An antibody against a lysozyme-inhibitor domain, one mutant at a time

The most distinctive residue of this site is an arginine, a long, positively charged side chain that several antibody residues reach at once. It belongs to a C-type lysozyme inhibitor domain-containing protein from Chromobacterium, whose family blocks the lysozymes that attack bacterial cell walls. The binder is an antibody Fv, a heavy-chain and a light-chain variable domain. Structures and binding calls alike were computed by structure prediction; nothing here was measured, and whether any of these designs binds is unknown.

Target: MKAWKPALLGAALLGTAMAAVAEPVGEVMHTIKYRCNGSKMVVVEYPKPEQDSSAAIRLNWNNHHYRLTPAKVAQGERYVSQQLIWSLRDEQARLTTRGGRVLAQDCREMQLPASGS
Starting antibody: VH: DVQLQESGPSLVKPSQTLSLTCSVTGDSITNDEWSWIRKFPGNRLEYMGYVLSSTNADYNPSLKSRISITRDTSKNQYYLDLNSVTTEDTATYYCANDADRYWGQGTLVTVSA VL: DIVLTQSPATLSVTPGNSVSLSCRASQSISNYLHWYQQKSHESPRLLIKFASTRLSGIPSRFSGSGSGTDFTLSINSVETEDFGMYFCQQLQTAVTTFGGGTKLEIK

Structure prediction before any mutation:
């Protein structure tokens, strides 16, 4: 009488499924806020260097989140999606639409209040 | 192939709201920004605004108190509402996308008593 | 607002001759300028993006040049199908602006 013991493995299987669903998504990000011309704001979450295998960023523009992936460029950094392009060069950034409309320009990282070194 | 087609009334009375629809085929409206542009008698073009998402739109400051651009992703359509029209709003209205690379055929709207 | 001033307002030309159309911006727009052609009863057609990049399918007699505030559309050896309106558009701002247009007509 040994066929009913798989119920504990079934419970472990259910527990495994629940643990897989409950396991935290390992997106460790650091957030940078940018102030742009015209008092516009862009907020970007970058993967930390230790965990940059995905290389995708999350960008907040006007209370909407966008996921952008890296694109090849000769200098600086460029991230693209179906709607938006985020470009960084020489400590400035620019947000454009895919077709080239400039949404925010001269974006610079906001400095945190000085707290000493 | 992306195609855009404007639809709506060709005649609107002063003080009413002008409501137009742009129907999009060949792409999802979640994949781009979507514009309204109008051409006045005398060949002057005016950019009216665009929509990027349900709450992310920008409008020409000269129209900002009267204009709304919205979208319905389930119908793959986006809309223009222009309130309190006058005869000066008589124009051909275009929908467009991809930084105004692709345009609809345009629809003439006359504002007249 | 960025104002684009196109000149001349009307340009009369005999087919086969070359022309230049001017667009001037009230402030620098870098290379964020598009050129459009609009024939009677048609929608505008994008010819040149980013001041100088000709779109695929646009005849090589069309070319764009300039940056900053001073831009030119050149049409080398105008053909009869080229007559119509030409507009510039700046994309340096999210709410873009158009120039007043140049009408290219047969002399």
């Amino acid at each position: 009488m040994k066929a009913w013991k798989p119920a504990l493995l079934g419970a472990a299987l259910l527990g495994t499924a629940m643990a897989a669903v409950a396991e935290p998504v390992g997106e460790v990000m650091h957030t940078i806020k940018y102030r742009c011309n015209g008092s516009k704001m862009v907020v970007v979450e970058y993967p930390k260097p230790e965990q940059d295998s995905s290389a995708a960023i999350r960008l907040n523009w006007n209370n909407h989140h966008y996921r952008l992936t890296p694109a090849k460029v000769a200098q600086g950094e460029r991230y693209v999606s179906q709607q938006l392009i985020w470009s960084l060069r020489d400590e400035q950034a620019r947000l454009t639409t895919r077709g080239g409309r400039v949404l925010a320009q001269d974006c610079r990282e906001m400095q945190l209040p000085a707290s000493g070194s | 192939d992306v195609q855009l087609q404007e639809s709506g009334p060709s005649l609107v009375k002063p003080s009413q709201t002008l409501s137009l629809t742009c129907s999009v085929t060949g792409d999802s409206i979640t994949n781009d920004e979507w514009s309204w542009i109008r051409k006045f008698p005398g060949n002057r073009l005016e950019y009216m605004g665009y929509v990027l998402s349900s709450t992310n739109a920008d409008y020409n400051p000269s129209l900002k108190s009267r204009i709304s651009i919205t979208r319905d992703t389930s119908k793959n359509q986006y809309y223009l509402d222009l309130n309190s029209v006058t005869t000066e709003d008589t124009a051909t209205y275009y929908c467009a996308n991809d930084a105004d690379r692709y345009w609809g055929q345009g629809t003439l709207v006359t504002v007249s008593a | 607002d960025i104002v684009l001033t196109q000149s001349p307002a009307t340009l009369s030309v005999t087919p086969g001759n070359s022309v230049s159309l001017s667009c001037r911006a009230s402030q620098s727009i870098s290379n964020y300028l598009h050129w459009y052609q609009q024939k009677s009863h048609e929608s505008p057609r994008l010819l040149i993006k980013f001041a100088s990049t000709r779109l695929s399918g646009i005849p090589s007699r069309f070319s764009g040049s300039g940056s900053g505030t001073d831009f030119t559309l050149s049409i080398n050896s105008v053909e009869t199908e080229d007559f119509g309106m030409y507009f510039c558009q700046q994309l340096q701002t999210a709410v873009t602006t158009f120039g007043g247009g140049t009408k290219l007509e047969i002399k």

Residues are numbered sequentially along each chain, not by an antibody scheme. The arginine is target R101. In the starting model, heavy-chain E33 and D100 formed salt bridges with it, heavy-chain S35 and Y47 hydrogen-bonded to it, and heavy-chain Y50 lay against it. Heavy-chain L52 to N56 covered target N62, H64, Y66 and Q83, while the light chain reached target R94, G100, V102, L103 and Q105. This antibody was the first baseline.

The first mutant carried heavy-chain L52H. L52 had rested on target Y66 and Q83, an aliphatic side chain against a ring and a glutamine. The mutant was predicted to bind more weakly than the baseline, which stayed in place. The model gave no reliable placement for H52; histidine's greater polarity may have suited this greasy contact poorly.

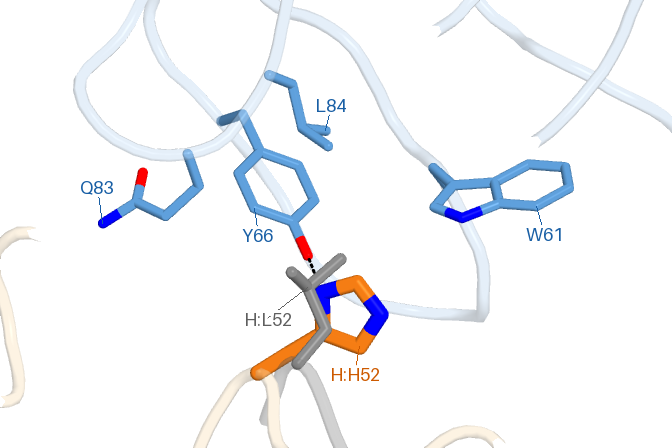
Heavy-chain L52H near target W61, Y66, Q83 and L84, with the old side chain gray, the new one orange and the target's residues blue. Only one of the repeated predictions is pictured each time, with dashes for its possible hydrogen bonds; only those that persist from model to model count as bonds in the text.

Four mutations came together in the next mutant: heavy-chain E33R and A99D, and light-chain L91A and Q92T. E33 had bonded to target T97 and R101, A99 had sat on target G99, L91 had made slight contact with target R101 and V102, and Q92 had hydrogen-bonded to target Q105. Predicted affinity decreased greatly, and the baseline was kept. None of the four new residues was placed with confidence. E33R set a positive charge near target R101, where repulsion is likely, but the four effects cannot be separated.

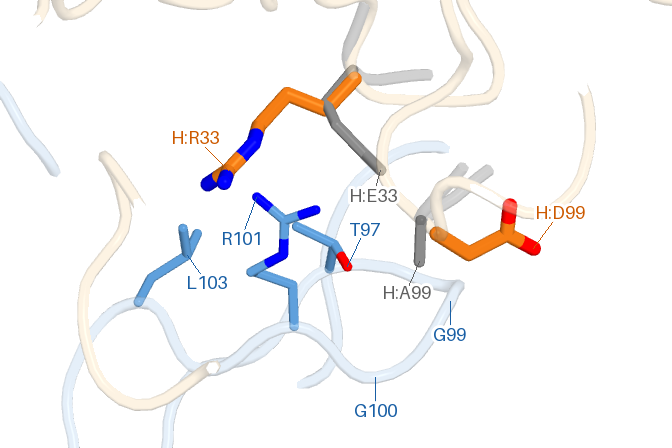
Heavy-chain E33R and A99D near target T97, G99, G100, R101 and L103.

Heavy-chain T55G was then tried alone. T55 had hydrogen-bonded to target H64. The mutant was superior by the score and became the baseline. G55 kept only a slight contact with H64, but its neighbor S54 now packed on and hydrogen-bonded to target Y66, and S53 switched its hydrogen bond from H64 to target Q83. Some contacts from T30 and N31 were lost. Glycine's small size may have let the loop settle differently.

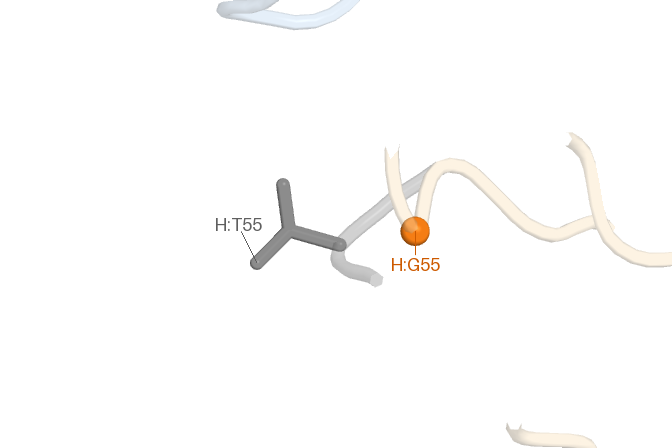
Heavy-chain T55G, with the old binder laid onto the new pose; no target residue is close enough to be drawn.

Heavy-chain E33Q removed a charge while nearly preserving size. E33 had hydrogen-bonded to target T97, packed on it, and formed a salt bridge with target R101. The mutation was predicted to be severely damaging, so the baseline stood. Q33 had no dependable placement, and the contacts alone do not explain so large a loss.

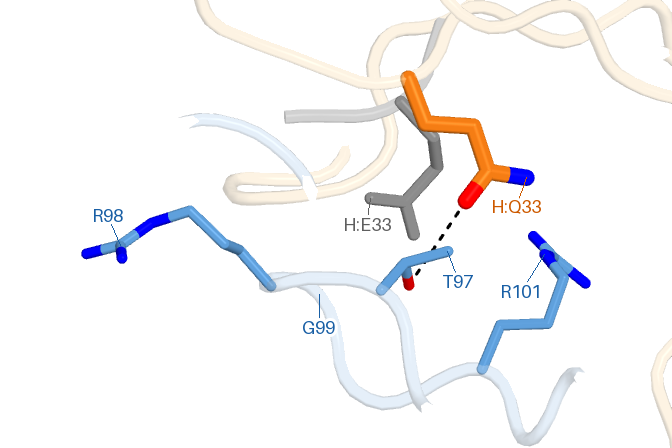
Heavy-chain E33Q near target T97, R98, G99 and R101.

The following mutant combined heavy-chain E33P, S35G and S54K with light-chain F50P. E33 held target T97 and R101, S35 hydrogen-bonded to R101, S54 engaged target Y66 and Q83, and F50 lay on target G100. It was far inferior by the score, leaving the baseline unchanged. No new residue was confidently placed. Two prolines, which restrict the backbone, may have contributed, though no single mutation can be blamed.

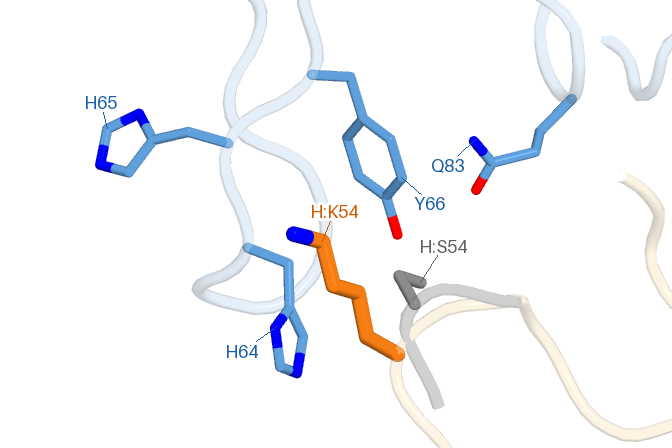
Heavy-chain S54K near target H64, H65, Y66 and Q83.

Heavy-chain D100L replaced an acid that formed a salt bridge with target R101. Predicted affinity fell sharply, and the baseline was retained. L100 held no lasting contact with the target. Heavy-chain D98 picked up a salt bridge with R101 and a hydrogen bond to target T97, while E33 lost its bond to T97 and Y47 its bond to R101. Leucine cannot pair with arginine's charge, and the shift at D98 apparently did not compensate.

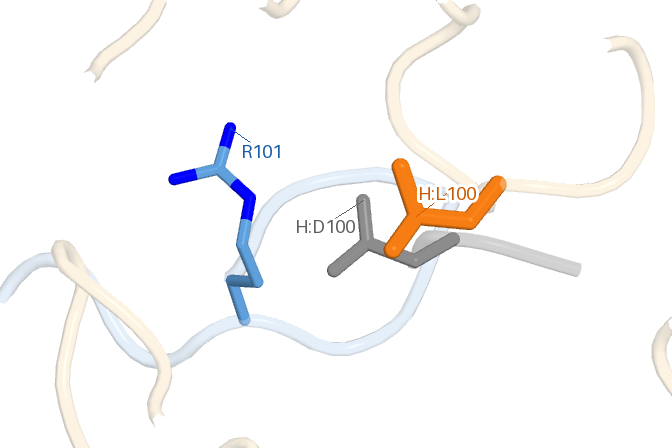
Heavy-chain D100L near target R101.

In heavy-chain Y50I, a branched aliphatic side chain replaced a tyrosine that had packed on target R101 and L103. The mutant was predicted to bind much more weakly, and the baseline remained. I50 could not be placed reliably; the loss of a broad aromatic surface is a plausible cause.

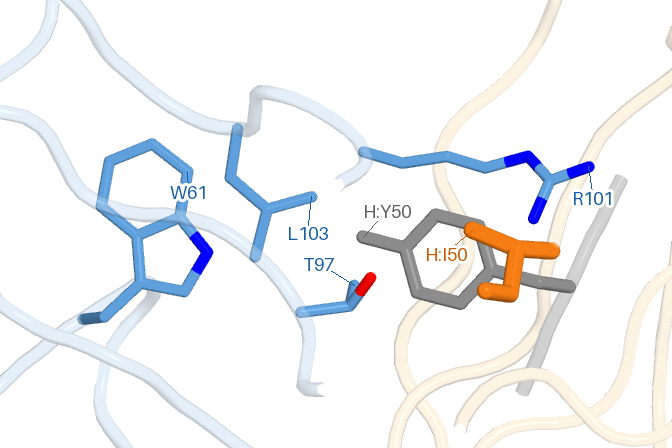
Heavy-chain Y50I near target W61, T97, R101 and L103.

Another mutant changed four heavy-chain residues: T30V, N31S, S35Y and Y50H. T30 had hydrogen-bonded to target Q82, N31 had lightly met the same residue, S35 had hydrogen-bonded to target R101, and Y50 had packed on R101 and L103. Together they were predicted to be highly damaging, and the baseline held. None of the four had a trustworthy position. S35Y put a much bulkier side chain beside R101, perhaps causing crowding, but its share is unknown.

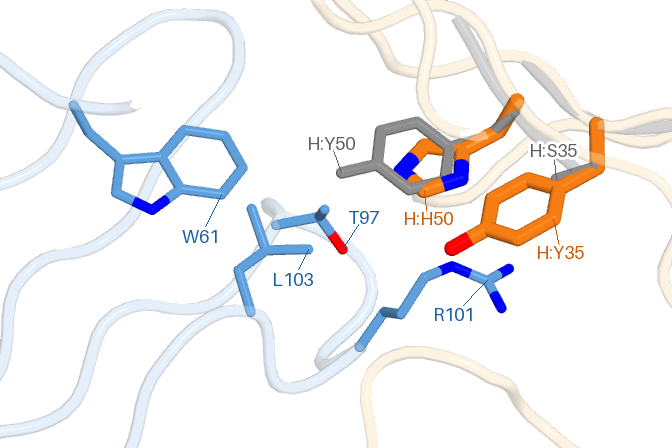
Heavy-chain Y50H and S35Y near target W61, T97, R101 and L103, with the variant laid onto the earlier design's pose.

Heavy-chain D27N, E33D, L52Y and N56S were also tried as a set. D27 had only grazed target K2, E33 held target T97 and R101, L52 sat on target Y66, and N56 hydrogen-bonded to target N62 and Y66. By the score this mutant was far inferior to the baseline, which was kept. D33 retained the salt bridge with R101 but lost T97, perhaps because aspartate is shorter. Y52 moved to target L103, and N27 and S56 had no stable contact. The separate contributions remain unknown.

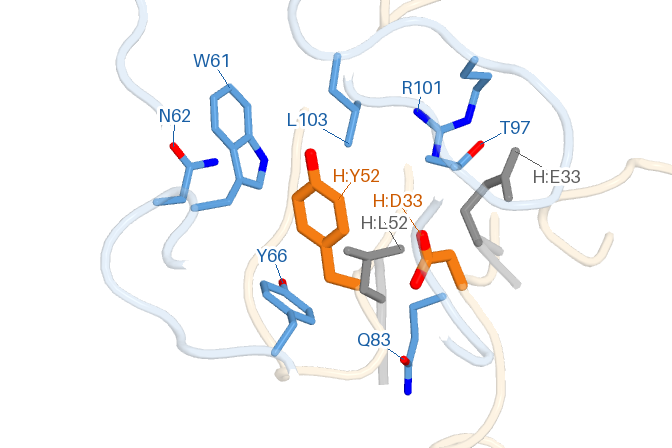
Heavy-chain E33D and L52Y near target W61, N62, Y66, Q83, T97, R101 and L103.

A further set joined heavy-chain T30Y and N56H to light-chain F50H and T96Q. T30 had bonded to target Q82, N56 to target N62 and Y66, F50 had covered target G100, and T96 had made slight contact with target R101. A large drop in predicted affinity followed, with no change of baseline. Y30 met target Q82 and Q83, H56 packed on target W61, N62 and H64, and Q96 hydrogen-bonded to R101, but H50 lost its hold on G100. The heavy-chain D100 salt bridge with R101 also vanished, a loss of charge pairing that may have outweighed the gains.

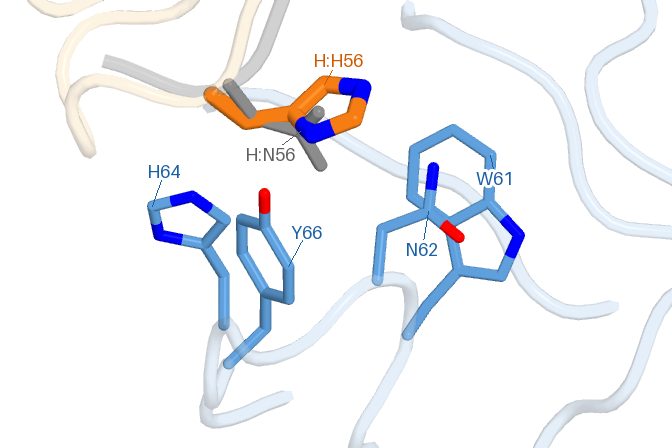
Heavy-chain N56H near target W61, N62, H64 and Y66.

Light-chain Q92Y was tested by itself. Q92 had hydrogen-bonded to and packed on target Q105. The mutation was predicted to be advantageous, and the mutant became the baseline. Y92 kept both contacts and added a hydrogen bond from its own backbone to Q105. Tyrosine's larger surface, still able to hydrogen-bond, probably suited this residue.

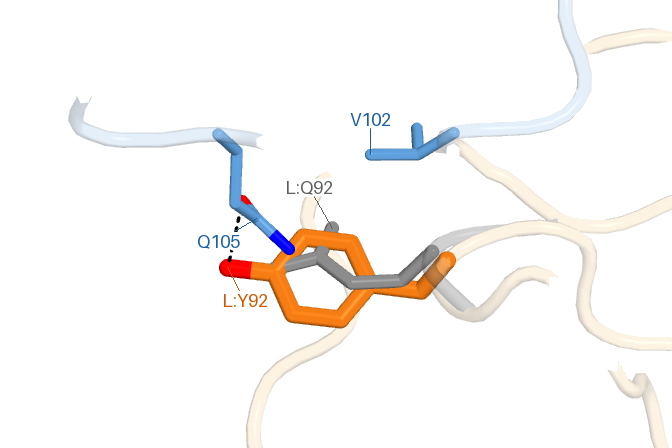
Light-chain Q92Y near target V102 and Q105.

Heavy-chain E33P returned, this time alone. E33 still bridged target T97 and R101. The mutant was predicted to bind far more weakly, and the baseline was not replaced. P33 had no reliable pose; proline's restricted backbone may not have fitted here.

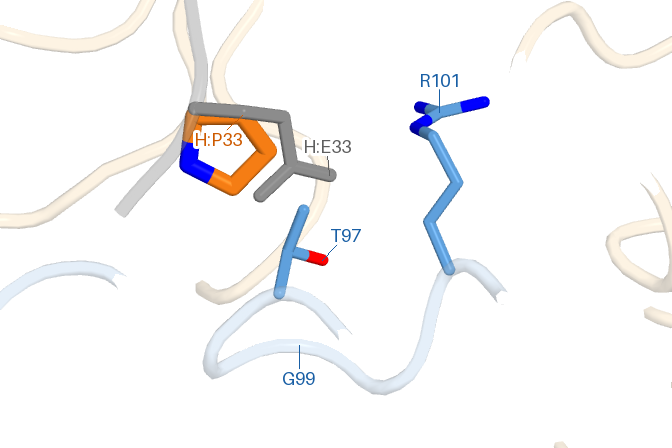
Heavy-chain E33P near target T97, G99 and R101, with the variant laid onto the earlier design's pose.

Heavy-chain N31S, Y50S and D100W were combined with light-chain Y32D. N31 had lightly touched target Q82, Y50 had packed on target L103, D100 had paired with target R101, and Y32 had hydrogen-bonded to target R94 and packed on R94 and V102. The set was predicted to be severely damaging, and the baseline survived. None of the new residues was confidently placed. The set removed two aromatic side chains and the acid facing R101, any of which could have mattered.

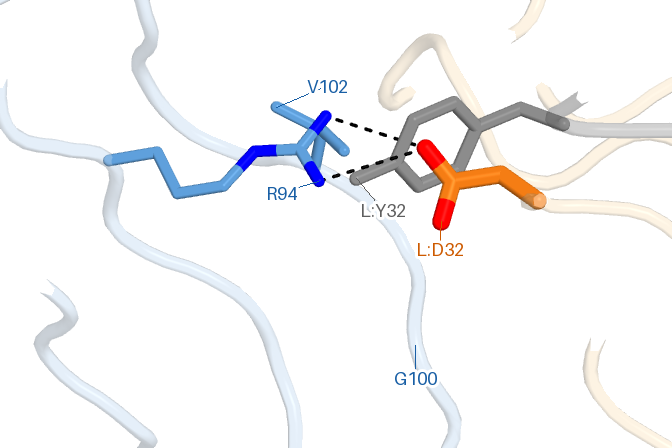
Light-chain Y32D near target R94, G100 and V102.

Heavy-chain T30S was a small change at a residue making slight contact with target Q82 and Q83. It was predicted to be tolerated: the score was about the same, and the baseline was left as it was. S30 kept those slight contacts, while neighboring N31 gained a hydrogen bond to Q82. Threonine and serine are both small and polar, which fits the neutral result.

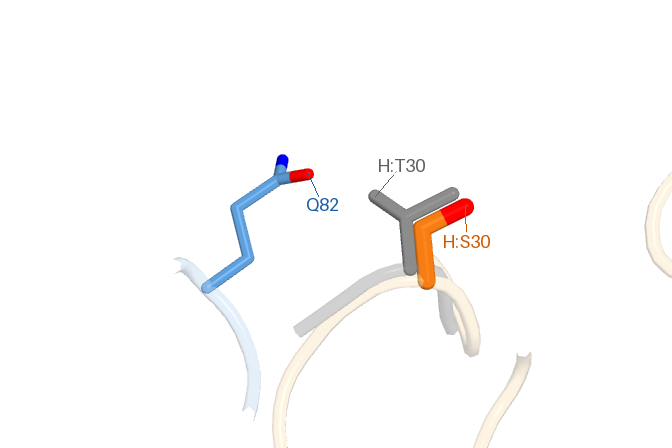
Heavy-chain T30S near target Q82.

T30S appeared again with heavy-chain E33V and light-chain L55V and T96S. T30 made slight contact with target Q82 and Q83, E33 bonded to target T97 and R101, L55 had no steady contact, and T96 packed on R101. Predicted affinity increased, and this mutant became the baseline. V33 packed on target Q83 and T97 without the old salt bridge, S96 hydrogen-bonded to R101, and heavy-chain D98 gained a hydrogen bond to T97. V55 still had no steady contact. T30S had been neutral alone, but the other three mutations were not separated, so none can claim the gain.

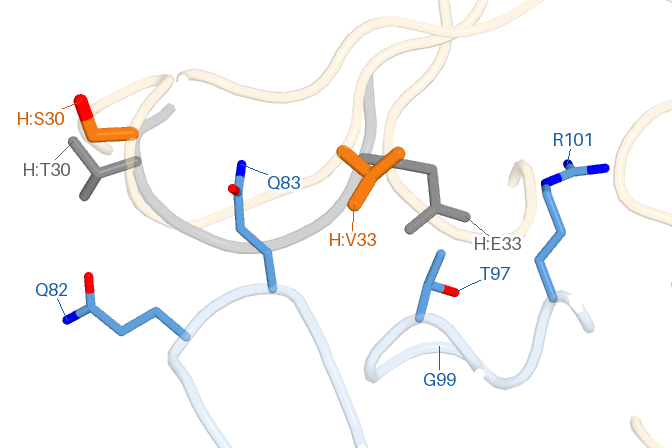
Heavy-chain E33V and T30S near target Q82, Q83, T97, G99 and R101.

Heavy-chain D98Y altered a residue that hydrogen-bonded to target T97 and to the backbone of target R98 and G99. The mutant was far inferior by the score, and the baseline stayed. Y98 had no dependable placement. Tyrosine is bulkier and lacks aspartate's charge, so it probably could not replace those contacts.

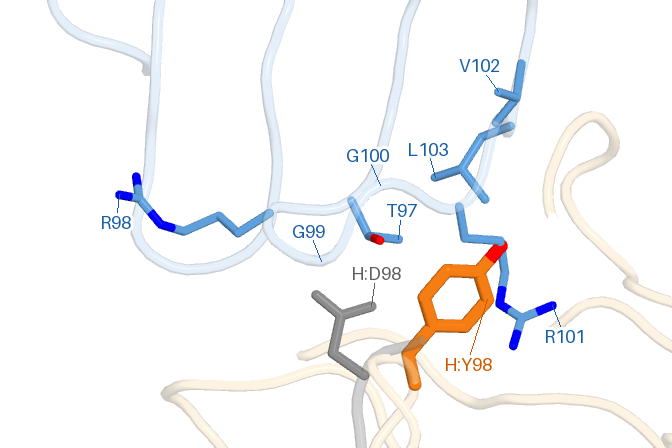
Heavy-chain D98Y near target T97, R98, G99, G100, R101, V102 and L103, with the variant laid onto the earlier design's pose.

Heavy-chain L52M, S53R, S54I and D100M formed one more set. L52 had packed on target Y66 and Q83, S53 had hydrogen-bonded to Q83, S54 had packed on target H64 and Y66 and hydrogen-bonded to Y66, and D100 had paired with target R101. Together they were predicted to weaken binding greatly, and the baseline was unchanged. M52 packed on Y66 and target L84, R53 reached Y66 and the backbone of target H65, and I54 kept only H64. M100 made just slight contact with R101; the missing charge may have contributed, though the set hides each share.

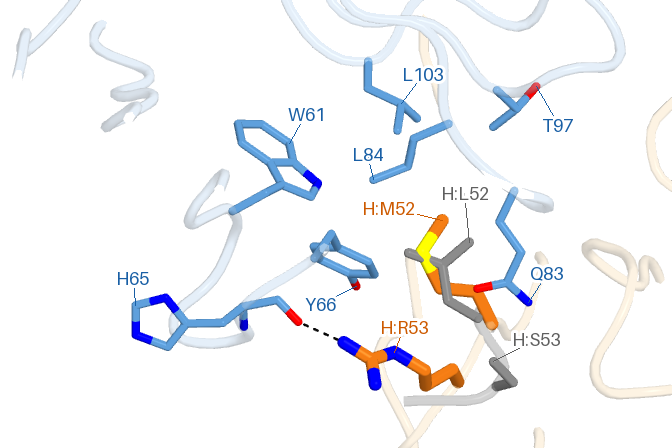
Heavy-chain L52M and S53R near target W61, H65, Y66, Q83, L84, T97 and L103.

The best design was therefore the mutant that introduced E33V, carrying heavy-chain T30S, E33V and T55G and light-chain L55V, Q92Y and T96S. It was predicted to bind far more tightly than the starting antibody.

Best design: VH: DVQLQESGPSLVKPSQTLSLTCSVTGDSISNDVWSWIRKFPGNRLEYMGYVLSSGNADYNPSLKSRISITRDTSKNQYYLDLNSVTTEDTATYYCANDADRYWGQGTLVTVSA VL: DIVLTQSPATLSVTPGNSVSLSCRASQSISNYLHWYQQKSHESPRLLIKFASTRVSGIPSRFSGSGSGTDFTLSINSVETEDFGMYFCQQLYTAVSTFGGGTKLEIK

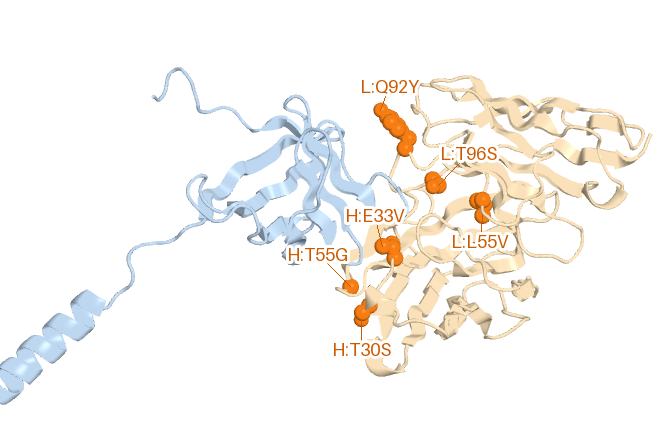
The whole final complex, with the target pale blue, the binder pale orange and the side chains that differ from the start as orange spheres.

The predictions favor a binder that gives target R101 an acid at heavy-chain 100: leucine failed there alone, and tryptophan and methionine failed within sets. Heavy-chain D98 is best kept for target T97 and its neighbors. Heavy-chain 50 wants a large aromatic side chain, since isoleucine alone was costly. Leucine is the safest choice at heavy-chain 52; histidine alone was worse, and tyrosine and methionine appeared only in losing sets.

Heavy-chain 55 favors glycine, which leaves S53 and S54 to meet target Q83 and Y66. Light-chain 92 favors tyrosine against target Q105. Heavy-chain 30 accepts threonine or serine. Heavy-chain 33 is subtler: glutamine and proline each failed alone, yet valine belonged to an improved set, so an acid there is not essential, and the contacts do not fully explain why.

Light-chain Y32 and F50, facing target R94 and G100, are sensible to keep, although their replacements were tested only in sets. Serine at light-chain 96 is promising but unproven by itself. What to avoid is losing the acid opposite R101, placing proline at heavy-chain 33, and, more tentatively, bringing a positive charge close to that arginine.